The target was a maltose/galactoside acetyltransferase domain-containing protein from Cyanophyceae.

Target sequence (residues written without a prefix): MMEKTEKQKMLAGELYSYEDPELIAENKQAYRILRKYNLTTEEEQDLRYEIITELFGQVGKKVNIVPPFYCDYGKNIYVGENLFINFGCVILDCNTCSYW

Starting antibody Fv (heavy chain H:, light chain L:, each numbered sequentially): VH: QVQLVQSGAEVKKPGASVKVSCKASGYNFDDFKNSWVRQAPGQGIEWMGWIFPRIGITNYAQKVQGRVTMTTDRSTSTAYMDLRSLRSDDTAVYYCARIPLRYYKDDDYKDSMDVWGQGTTVTVSS VL: DVVMTQSPLSLPVTLGQPASISCRSSQSVSESNVNSYLNWFQQRPGQSPRRLIYKVSNRDSGVPDRFSGSGSGTDFTLKISRVEAEDVGFYYCMQRHSLEYTFGGGTKVEIK

Co-folded model of the target and the binder:
Amino acid sequence: MMEKTEKQKMLAGELYSYEDPELIAENKQAYRILRKYNLTTEEEQDLRYEIITELFGQVGKKVNIVPPFYCDYGKNIYVGENLFINFGCVILDCNTCSYW
Amino acid sequence: QVQLVQSGAEVKKPGASVKVSCKASGYNFDDFKNSWVRQAPGQGIEWMGWIFPRIGITNYAQKVQGRVTMTTDRSTSTAYMDLRSLRSDDTAVYYCARIPLRYYKDDDYKDSMDVWGQGTTVTVSS
Amino acid sequence: DVVMTQSPLSLPVTLGQPASISCRSSQSVSESNVNSYLNWFQQRPGQSPRRLIYKVSNRDSGVPDRFSGSGSGTDFTLKISRVEAEDVGFYYCMQRHSLEYTFGGGTKVEIK
């Protein structure tokens, strides 16, 4: 018998509990990573890229996201190559988000 | 040549603090993360955290969160690990190691500790 | 909360014979991400650890070709095709996840 987790329900667009321990843990981890990201300057382009590759589900080459940046989880965000995102972007990735 | 040289052995009582130093040479200290791990006698390796010197960003292992502070002195290319409220199970050899950063154009990212210090023995006993 | 489990804990080997060390992660090292972050380290008696393998299967500089790494998902293997006396020591796998690092419990390789 298959039972969907609250994360599986969220990603499927179904009703889910926002207070589920797994979702809370993933959200808290994303916020911890984002806090580090948002302290970087233009001098730390390599560190910015390292953090984004860890945060996102997929990231291509030459992706530049100017802090501050915010998202709920990060792992549901998939980006291609040569993407520029200006400061102040917020992506509420309670479902899969893909950008080219 | 790339080298990490650590401070000497320490003997401490429970409840005290210890501060271990790690002096880097042969590379641009500001461009690498500095990581700390420890190895209790007869045990495996446990990661404690890292610091990125240029802007002081740290990331600590949950097990030592709240008891550890990692700092750097960029003018002397030296990293420090301060562990407080010592317990007997903090007895270990403490190592510093550097971690390369990821490069935009380089798909061959080497995300691991490529250069290690010689280790610093910290003994916590009553 | 990543746990890395190595087997065996102790591996006595005859000189010139192959050796194989397994590492299992409680969390998948994703192949759909940009890179795999599974590494292998060697620690000879009385010495600091030394990196052998990065990104699952890439030998670090100066590592003999008798060392090879493989695996995917949660299961990884370090092989030594012909064990030499200098290979005695401990071997550790390590995974990076969420900018944190977790080592396996280690495998002692010794000559019998």
């Amino acid at each position: 018998m298959m039972e969907k987790t609250e994360k599986q329900k969220m990603l499927a667009g179904e009703l889910y509990s926002y207070e589920d321990p797994e979702l809370i843990a993933e959200n808290k981890q994303a916020y911890r990573i984002l806090r580090k990201y948002n302290l970087t300057t233009e001098e730390e382009q390599d560190l910015r890229y390292e953090i984004i590759t860890e945060l996102f589900g997929q990231v291509g080459k030459k992706v530049n996201i100017v802090p501050p940046f915010y998202c709920d989880y990060g792992k549901n965000i998939y980006v291609g190559e040569n993407l520029f995102i200006n400061f102040g972007c917020v992506i509420l990735d309670c479902n899969t988000c893909s950008y080219w | 040549q790339v080298q990490l040289v650590q401070s000497g052995a320490e003997v401490k009582k429970p409840g005290a603090s210890v501060k271990v130093s790690c002096k880097a040479s042969g590379y641009n200290f500001d461009d690498f993360k500095n990581s700390w791990v420890r190895q209790a006698p007869g045990q495996g390796i446990e990661w404690m955290g890292w610091i990125f010197p240029r802007i002081g960003i740290t990331n600590y292992a949950q097990k030592v969160q709240g008891r550890v502070t990692m700092t750097t002195d960029r003018s002397t290319s030296t990293a420090y690990m301060d562990l407080r409220s010592l317990r007997s199970d903090d007895t270990a050899v403490y190592y510093c190691a550097r971690i390369p950063l990821r490069y935009y154009k380089d798909d061959d990212y080497k995300d691991s500790m490529d250069v290690w210090g010689q280790g610093t023995t910290v003994t916590v006993s009553s | 909360d990543v746990v890395m489990t190595q087997s065996p804990l102790s591996l006595p080997v005859t000189l010139g014979q192959p050796a194989s060390i397994s590492c299992r992660s409680s969390q998948s090292v994703s192949e759909s991400n940009v890179n795999s972050y599974l590494n292998w380290f060697q620690q000879r008696p009385g010495q600091s650890p030394r990196r052998l393998i990065y990104k699952v299967s890439n030998r670090d500089s100066g590592v003999p070709d008798r060392f090879s790494g493989s695996g995917s998902g949660t299961d990884f293997t370090l092989k030594i095709s012909r064990v030499e006396a200098e290979d005695v020591g401990f071997y550790y796998c390590m995974q990076r996840h969420s900018l944190e690092y977790t080592f396996g419990g280690g495998t002692k390789v010794e000559i019998k």

All structures and binding changes were computational predictions, not laboratory measurements.

## Step 1: H:I55Q + L:R96A

In the starting design, the first reference, H:I55 in CDR-H2 lay against T40 and E44, while L:R96 in CDR-L3 formed salt bridges with E50 and E54. Predicted binding was greatly reduced, and the edits were dropped. The variant could not be placed reliably on the target, leaving each edit's role unclear.

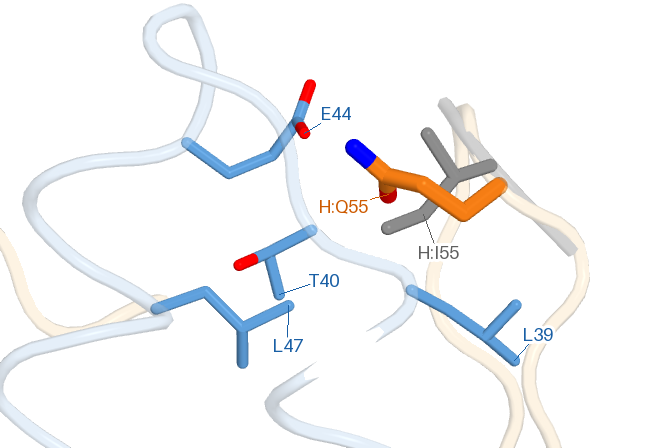
H:I55Q laid onto the reference pose near L39, T40, E44 and L47, with the old side chain gray, the new one orange and target residues blue. Each close-up shows one of several predicted models, with close polar atoms joined by dashes; only those that persist from model to model count as bonds in the text.

## Step 2: H:I55V

This edit removed one carbon from the isoleucine touching T40 and E44. Computed binding went down, so the reference stayed. No dependable pose emerged, but a penalty for such a conservative change suggested that the side chain's reach mattered.

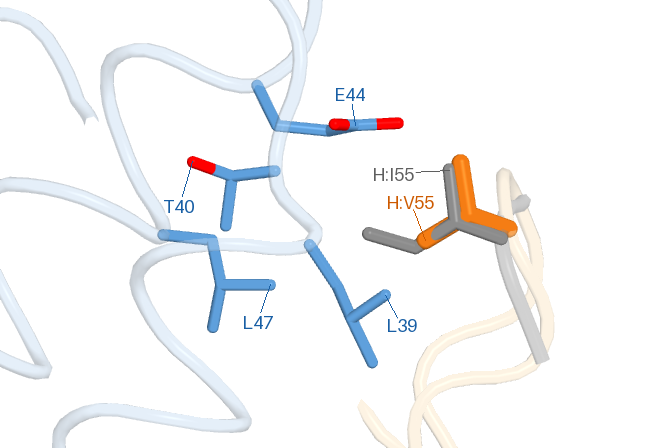
H:I55V beside L39, T40, E44 and L47.

## Step 3: L:R96Y

Tyrosine replaced the arginine paired with the helix residues E50 and E54. Predicted binding improved, and this variant became the reference.

The pose shifted, and L:Y96 hydrogen-bonded to E54. That glutamate also gained a salt bridge from H:K33 and packing from H:W50. H:R54 met L47, while CDR-H2 gave up contacts with E44 and L39. The benefit probably came from this reseating, in which a heavy-chain lysine supplied the charge that E54 had lost.

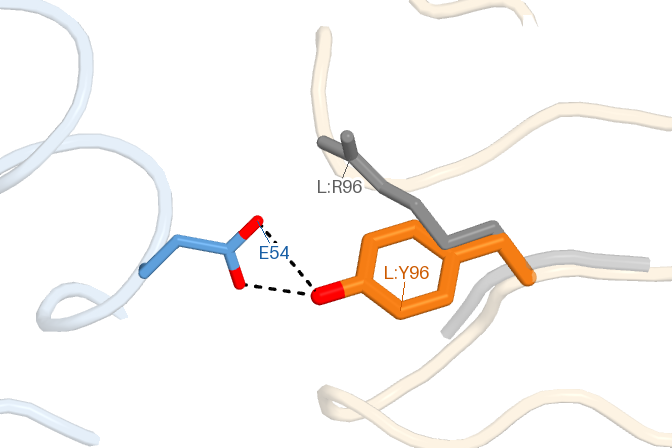
L:R96Y beside E54, with the old binder laid onto the new pose.

## Step 4: L:Y96W

The tyrosine bonded to E54 was enlarged to tryptophan. The variant was inferior by the score and was set aside. L:W96 only grazed E54, and L:L99 lost its packing there. An aromatic ring alone seemed insufficient, perhaps because the indole could not put a hydrogen-bond donor where the hydroxyl had been.

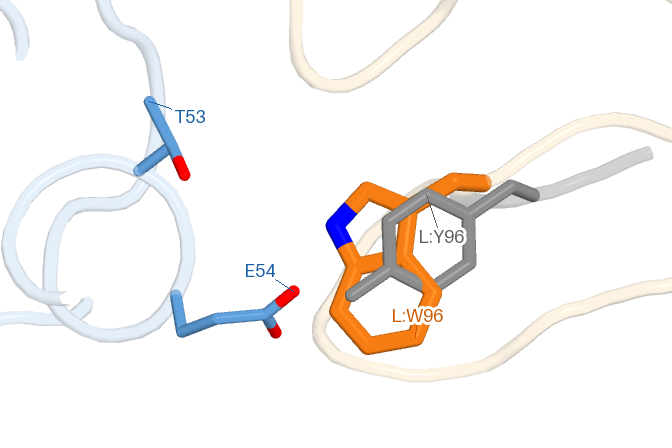
L:Y96W near T53 and E54.

## Step 5: H:F52I + H:I55A

In the reference, CDR-H2 rested H:F52 on L47 and H:I55 on K36, L47 and I51. Shrinking both reduced predicted binding, and neither edit was kept. H:I52 scarcely reached L47 and E50. H:A55 retained L47 and made a backbone hydrogen bond to K36, but lost I51. New contacts elsewhere, including an H:R54 salt bridge to D46, apparently did not repay the thinner hydrophobic packing.

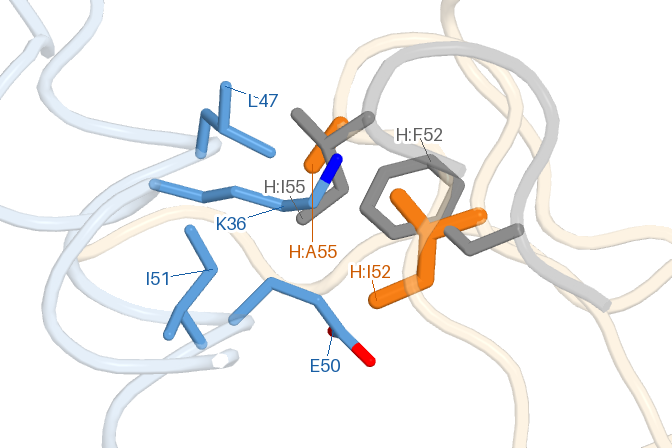
H:F52I + H:I55A among K36, L47, E50 and I51.

## Step 6: H:R102H + L:S98L

H:R102 in CDR-H3 lay against Y49 and T53, hydrogen-bonded to T53 and, through its backbone, to E50, and formed a salt bridge with E54. L:S98 in CDR-L3 had no consistent partner. Computed binding went up, and both edits entered the reference.

H:H102 kept the arginine's other contacts but traded the salt bridge for a side-chain hydrogen bond to E50. L:L98 settled on G57, and L:V34 reached G60. Either the compact histidine or the leucine covering a loop glycine could have supplied the gain.

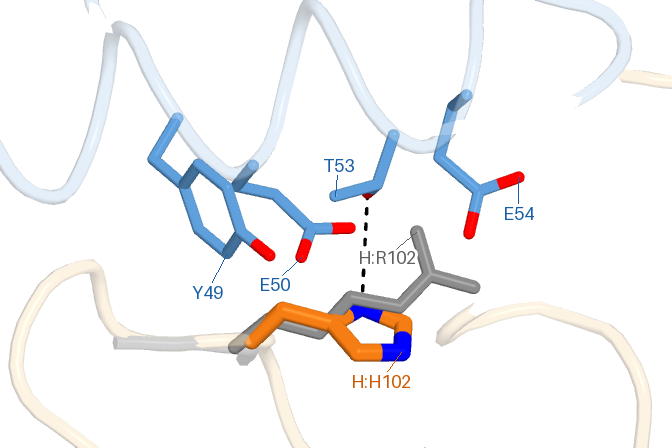
H:R102H with Y49, E50, T53 and E54.

## Step 7: H:T58I + L:L98H

H:T58 in CDR-H2 bonded to Q29 through its backbone, and L:L98 covered G57. The edited design was far inferior by the score and was discarded. With no trustworthy pose, contacts could not show whether losing the threonine hydroxyl or adding a polar ring was responsible.

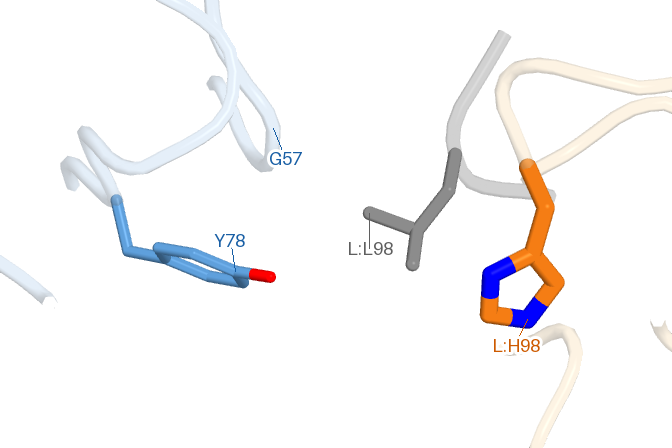
L:L98H laid onto the reference pose near G57 and Y78.

## Step 8: H:F52M + H:Y103S

Two rings were removed: H:F52 from L47 and E50, and H:Y103 in CDR-H3 from D46. Predicted binding was reduced, leaving the reference in place. H:M52 held E50 but not L47, and H:S103 hydrogen-bonded to D46. Broad aromatic surfaces may have suited this helix better than a flexible chain and a small polar group.

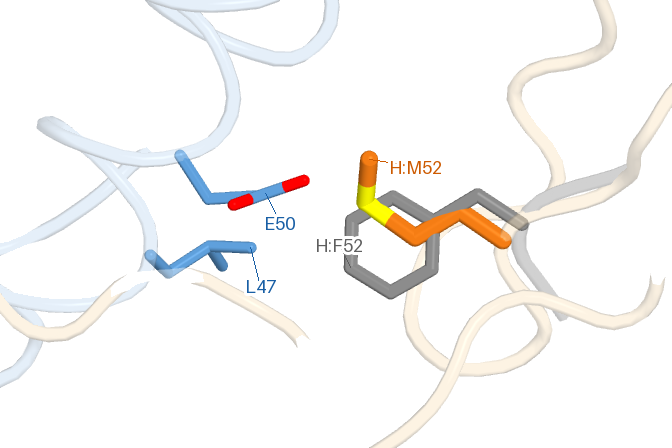
H:F52M beside L47 and E50.

## Step 9: H:Y104I + L:Y96W

H:Y104 in CDR-H3 spanned Q45, Y49, K62 and N64, with a backbone hydrogen bond to D46. L:Y96 both bonded to and leaned on E54. Computed binding went down sharply, and the pair was rejected. H:I104 found no lasting contact, and L:W96 merely brushed T53 and E54. Tryptophan alone had cost less in an earlier reference, suggesting that losing the ring between helix and loop added to the damage.

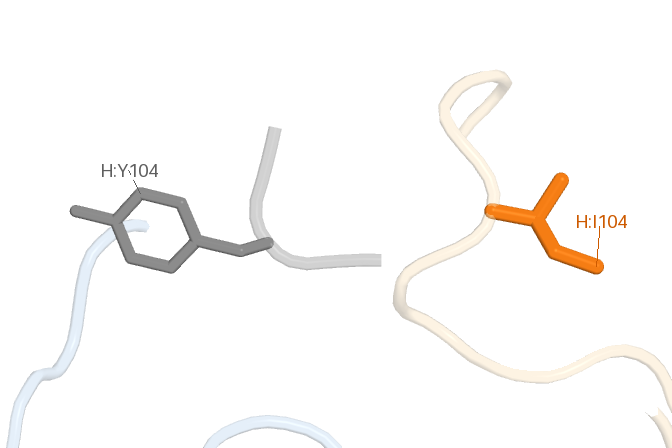
H:Y104I, with the old binder laid onto the new pose and no target residue near enough to draw.

## Step 10: L:S30N + L:L99G

L:S30 in CDR-L1 only just reached Q58, while L:L99 in CDR-L3 lay against E54 and K75. This variant was superior by the score and became the reference.

L:N30 hydrogen-bonded to Q58, whereas L:G99 hardly met K75, and the H:H102 hydrogen bond to T53 disappeared. The longer amide may have reached the target loop better, or glycine may have relaxed CDR-L3. Neither edit was tried alone.

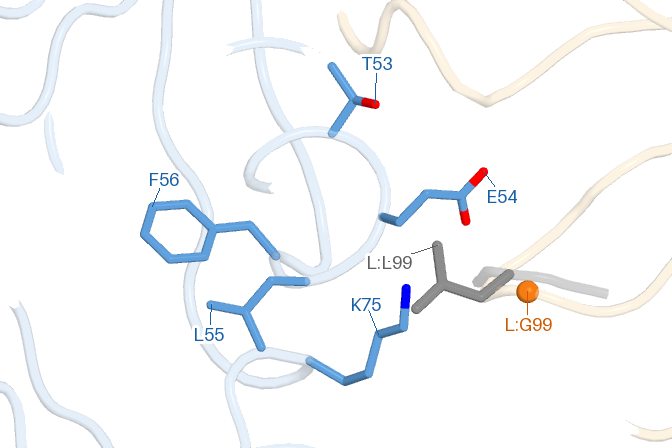
L:L99G near T53, E54, L55, F56 and K75.

## Step 11: H:I55Q

Glutamine, this time alone, replaced the isoleucine nestled against K36, L47 and I51. Predicted binding was greatly reduced, and isoleucine stayed. No reliable pose was found, but an amide would plausibly fit poorly against two aliphatic side chains and a lysine's hydrocarbon stem.

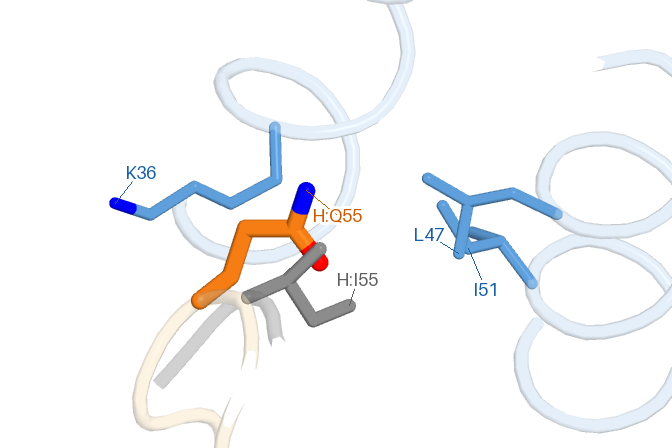
H:I55Q laid onto the reference pose near K36, L47 and I51.

## Step 12: H:H102R + H:Y103S

H:H102 touched Y49 and T53 and hydrogen-bonded to E50, while H:Y103 covered D46. Computed binding went far down, so the reference held. H:R102 formed salt bridges with E50 and E54, but H:S103 only skimmed D46 and Y49. H:F52 also lost E50, H:D107 lost K61 and L:V34 lost G60. Added charge pairing seemed unable to offset a poorer overall fit.

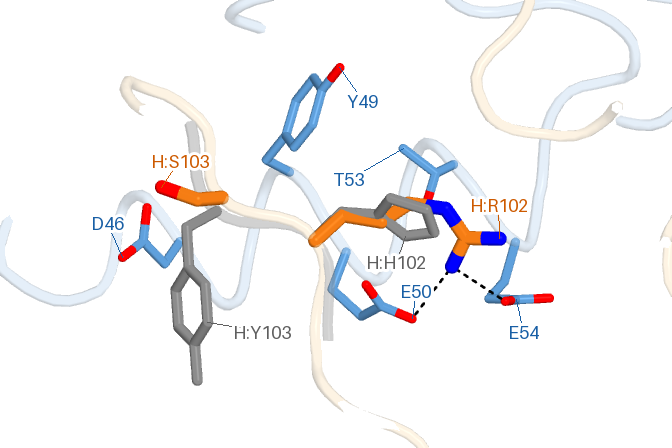
H:H102R + H:Y103S with D46, Y49, E50, T53 and E54.

## Step 13: H:I55L + H:I57V

H:I55 contacted K36, L47 and I51, and its CDR-H2 neighbour H:I57 contacted R32, I33 and K36. The pair proved inferior by the score and was not retained. H:L55 kept L47 and I51 and met K36 through a backbone hydrogen bond, while H:V57 held only K36. Side-chain length and branching probably mattered beyond hydrophobicity.

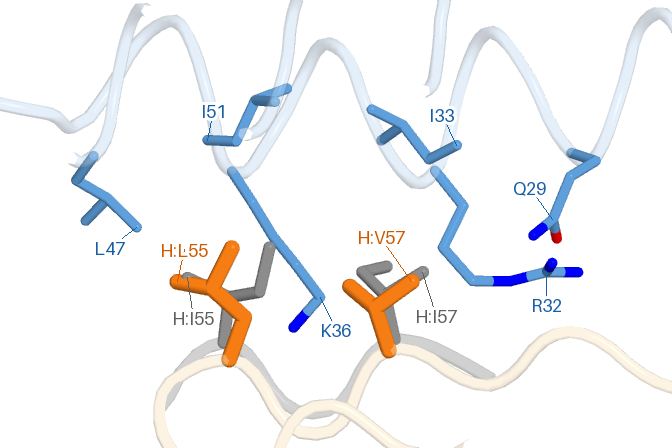
H:I55L + H:I57V among Q29, R32, I33, K36, L47 and I51.

## Step 14: H:L101N + L:Y96W

H:L101 in CDR-H3 rested on E50, and L:Y96 engaged E54. A large reduction in predicted binding ruled out the pair. The pose was too uncertain to interpret, though losing leucine's nonpolar surface may have compounded the tryptophan penalty seen earlier.

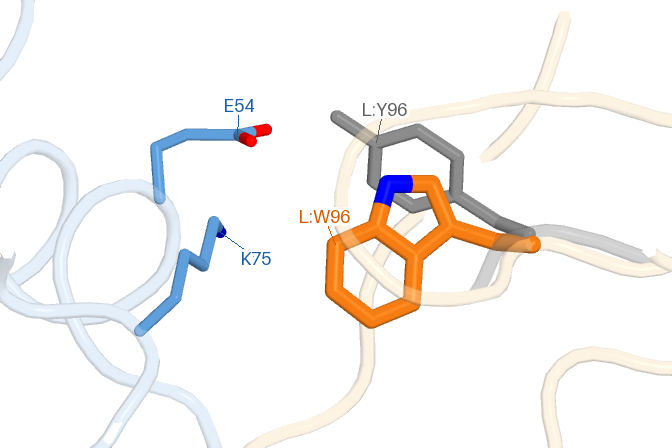
L:Y96W laid onto the reference pose near E54 and K75.

## Step 15: L:Y96D

Aspartate replaced the tyrosine whose ring and hydroxyl engaged E54. Computed binding went down, and tyrosine was retained. L:D96 made no persistent target contact, probably because it was too short and shared the glutamate's negative charge.

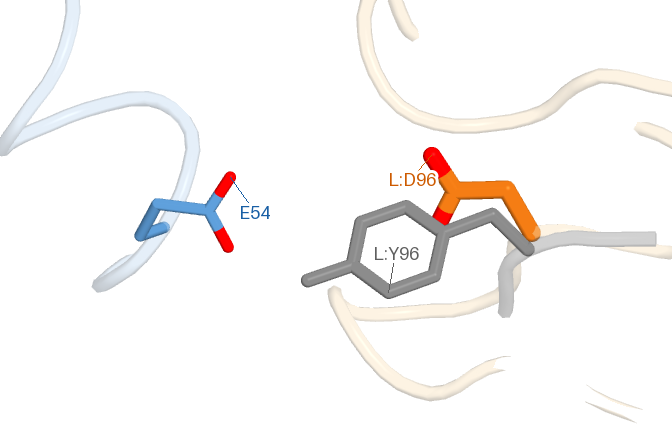
L:Y96D beside E54.

## The final design

The best design was the reference from step 10, far superior to the start by the score. It carried H:R102H + L:S30N + L:R96Y + L:S98L + L:L99G, and its interface was predicted with confidence.

Final sequence: VH: QVQLVQSGAEVKKPGASVKVSCKASGYNFDDFKNSWVRQAPGQGIEWMGWIFPRIGITNYAQKVQGRVTMTTDRSTSTAYMDLRSLRSDDTAVYYCARIPLHYYKDDDYKDSMDVWGQGTTVTVSS VL: DVVMTQSPLSLPVTLGQPASISCRSSQSVNESNVNSYLNWFQQRPGQSPRRLIYKVSNRDSGVPDRFSGSGSGTDFTLKISRVEAEDVGFYYCMQYHLGEYTFGGGTKVEIK

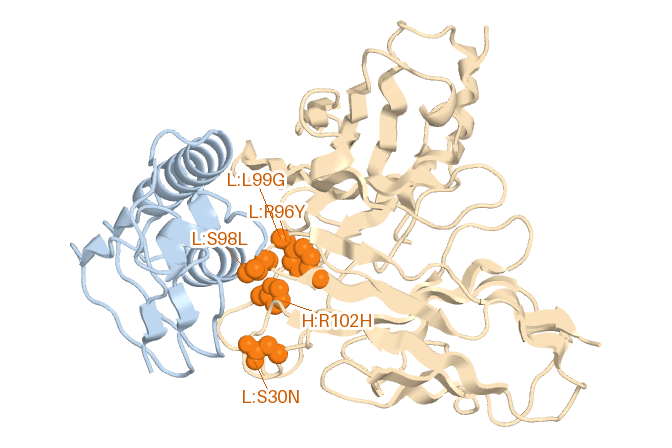
The final complex, with the target pale blue, the binder pale orange and side chains that differ from the start as orange spheres.

## What the predictions favored

The acidic helix from Q45 to E54 carried the core of the modelled interface. The clearest preference was for L:Y96, offering E54 a ring and a hydroxyl, over arginine, tryptophan or aspartate. H:K33, never edited, supplied positive charge to E50 and E54. Paired edits gave less direct support to aromatics at H:F52, H:Y103 and H:Y104, a nonpolar H:L101 and a compact hydrogen-bonding H:H102.

The patch formed by K36, L47 and I51 favored isoleucine at H:I55, with H:I57 probably extending that packing to R32 and I33. Along the G57 to K61 loop, the favored design combined hydrogen bonds from L:N30 and L:N33 with nonpolar contact from L:V34 and L:L98, beside a small L:G99, although their separate contributions were not established.

The predictions argued against polar or shorter side chains in the CDR-H2 patch, removing rings from the helix face, and placing an acid near E54. They also gave no support to adding arginine simply because the target was acidic: close packing and well-placed hydrogen bonds appeared to count for more than extra salt bridges.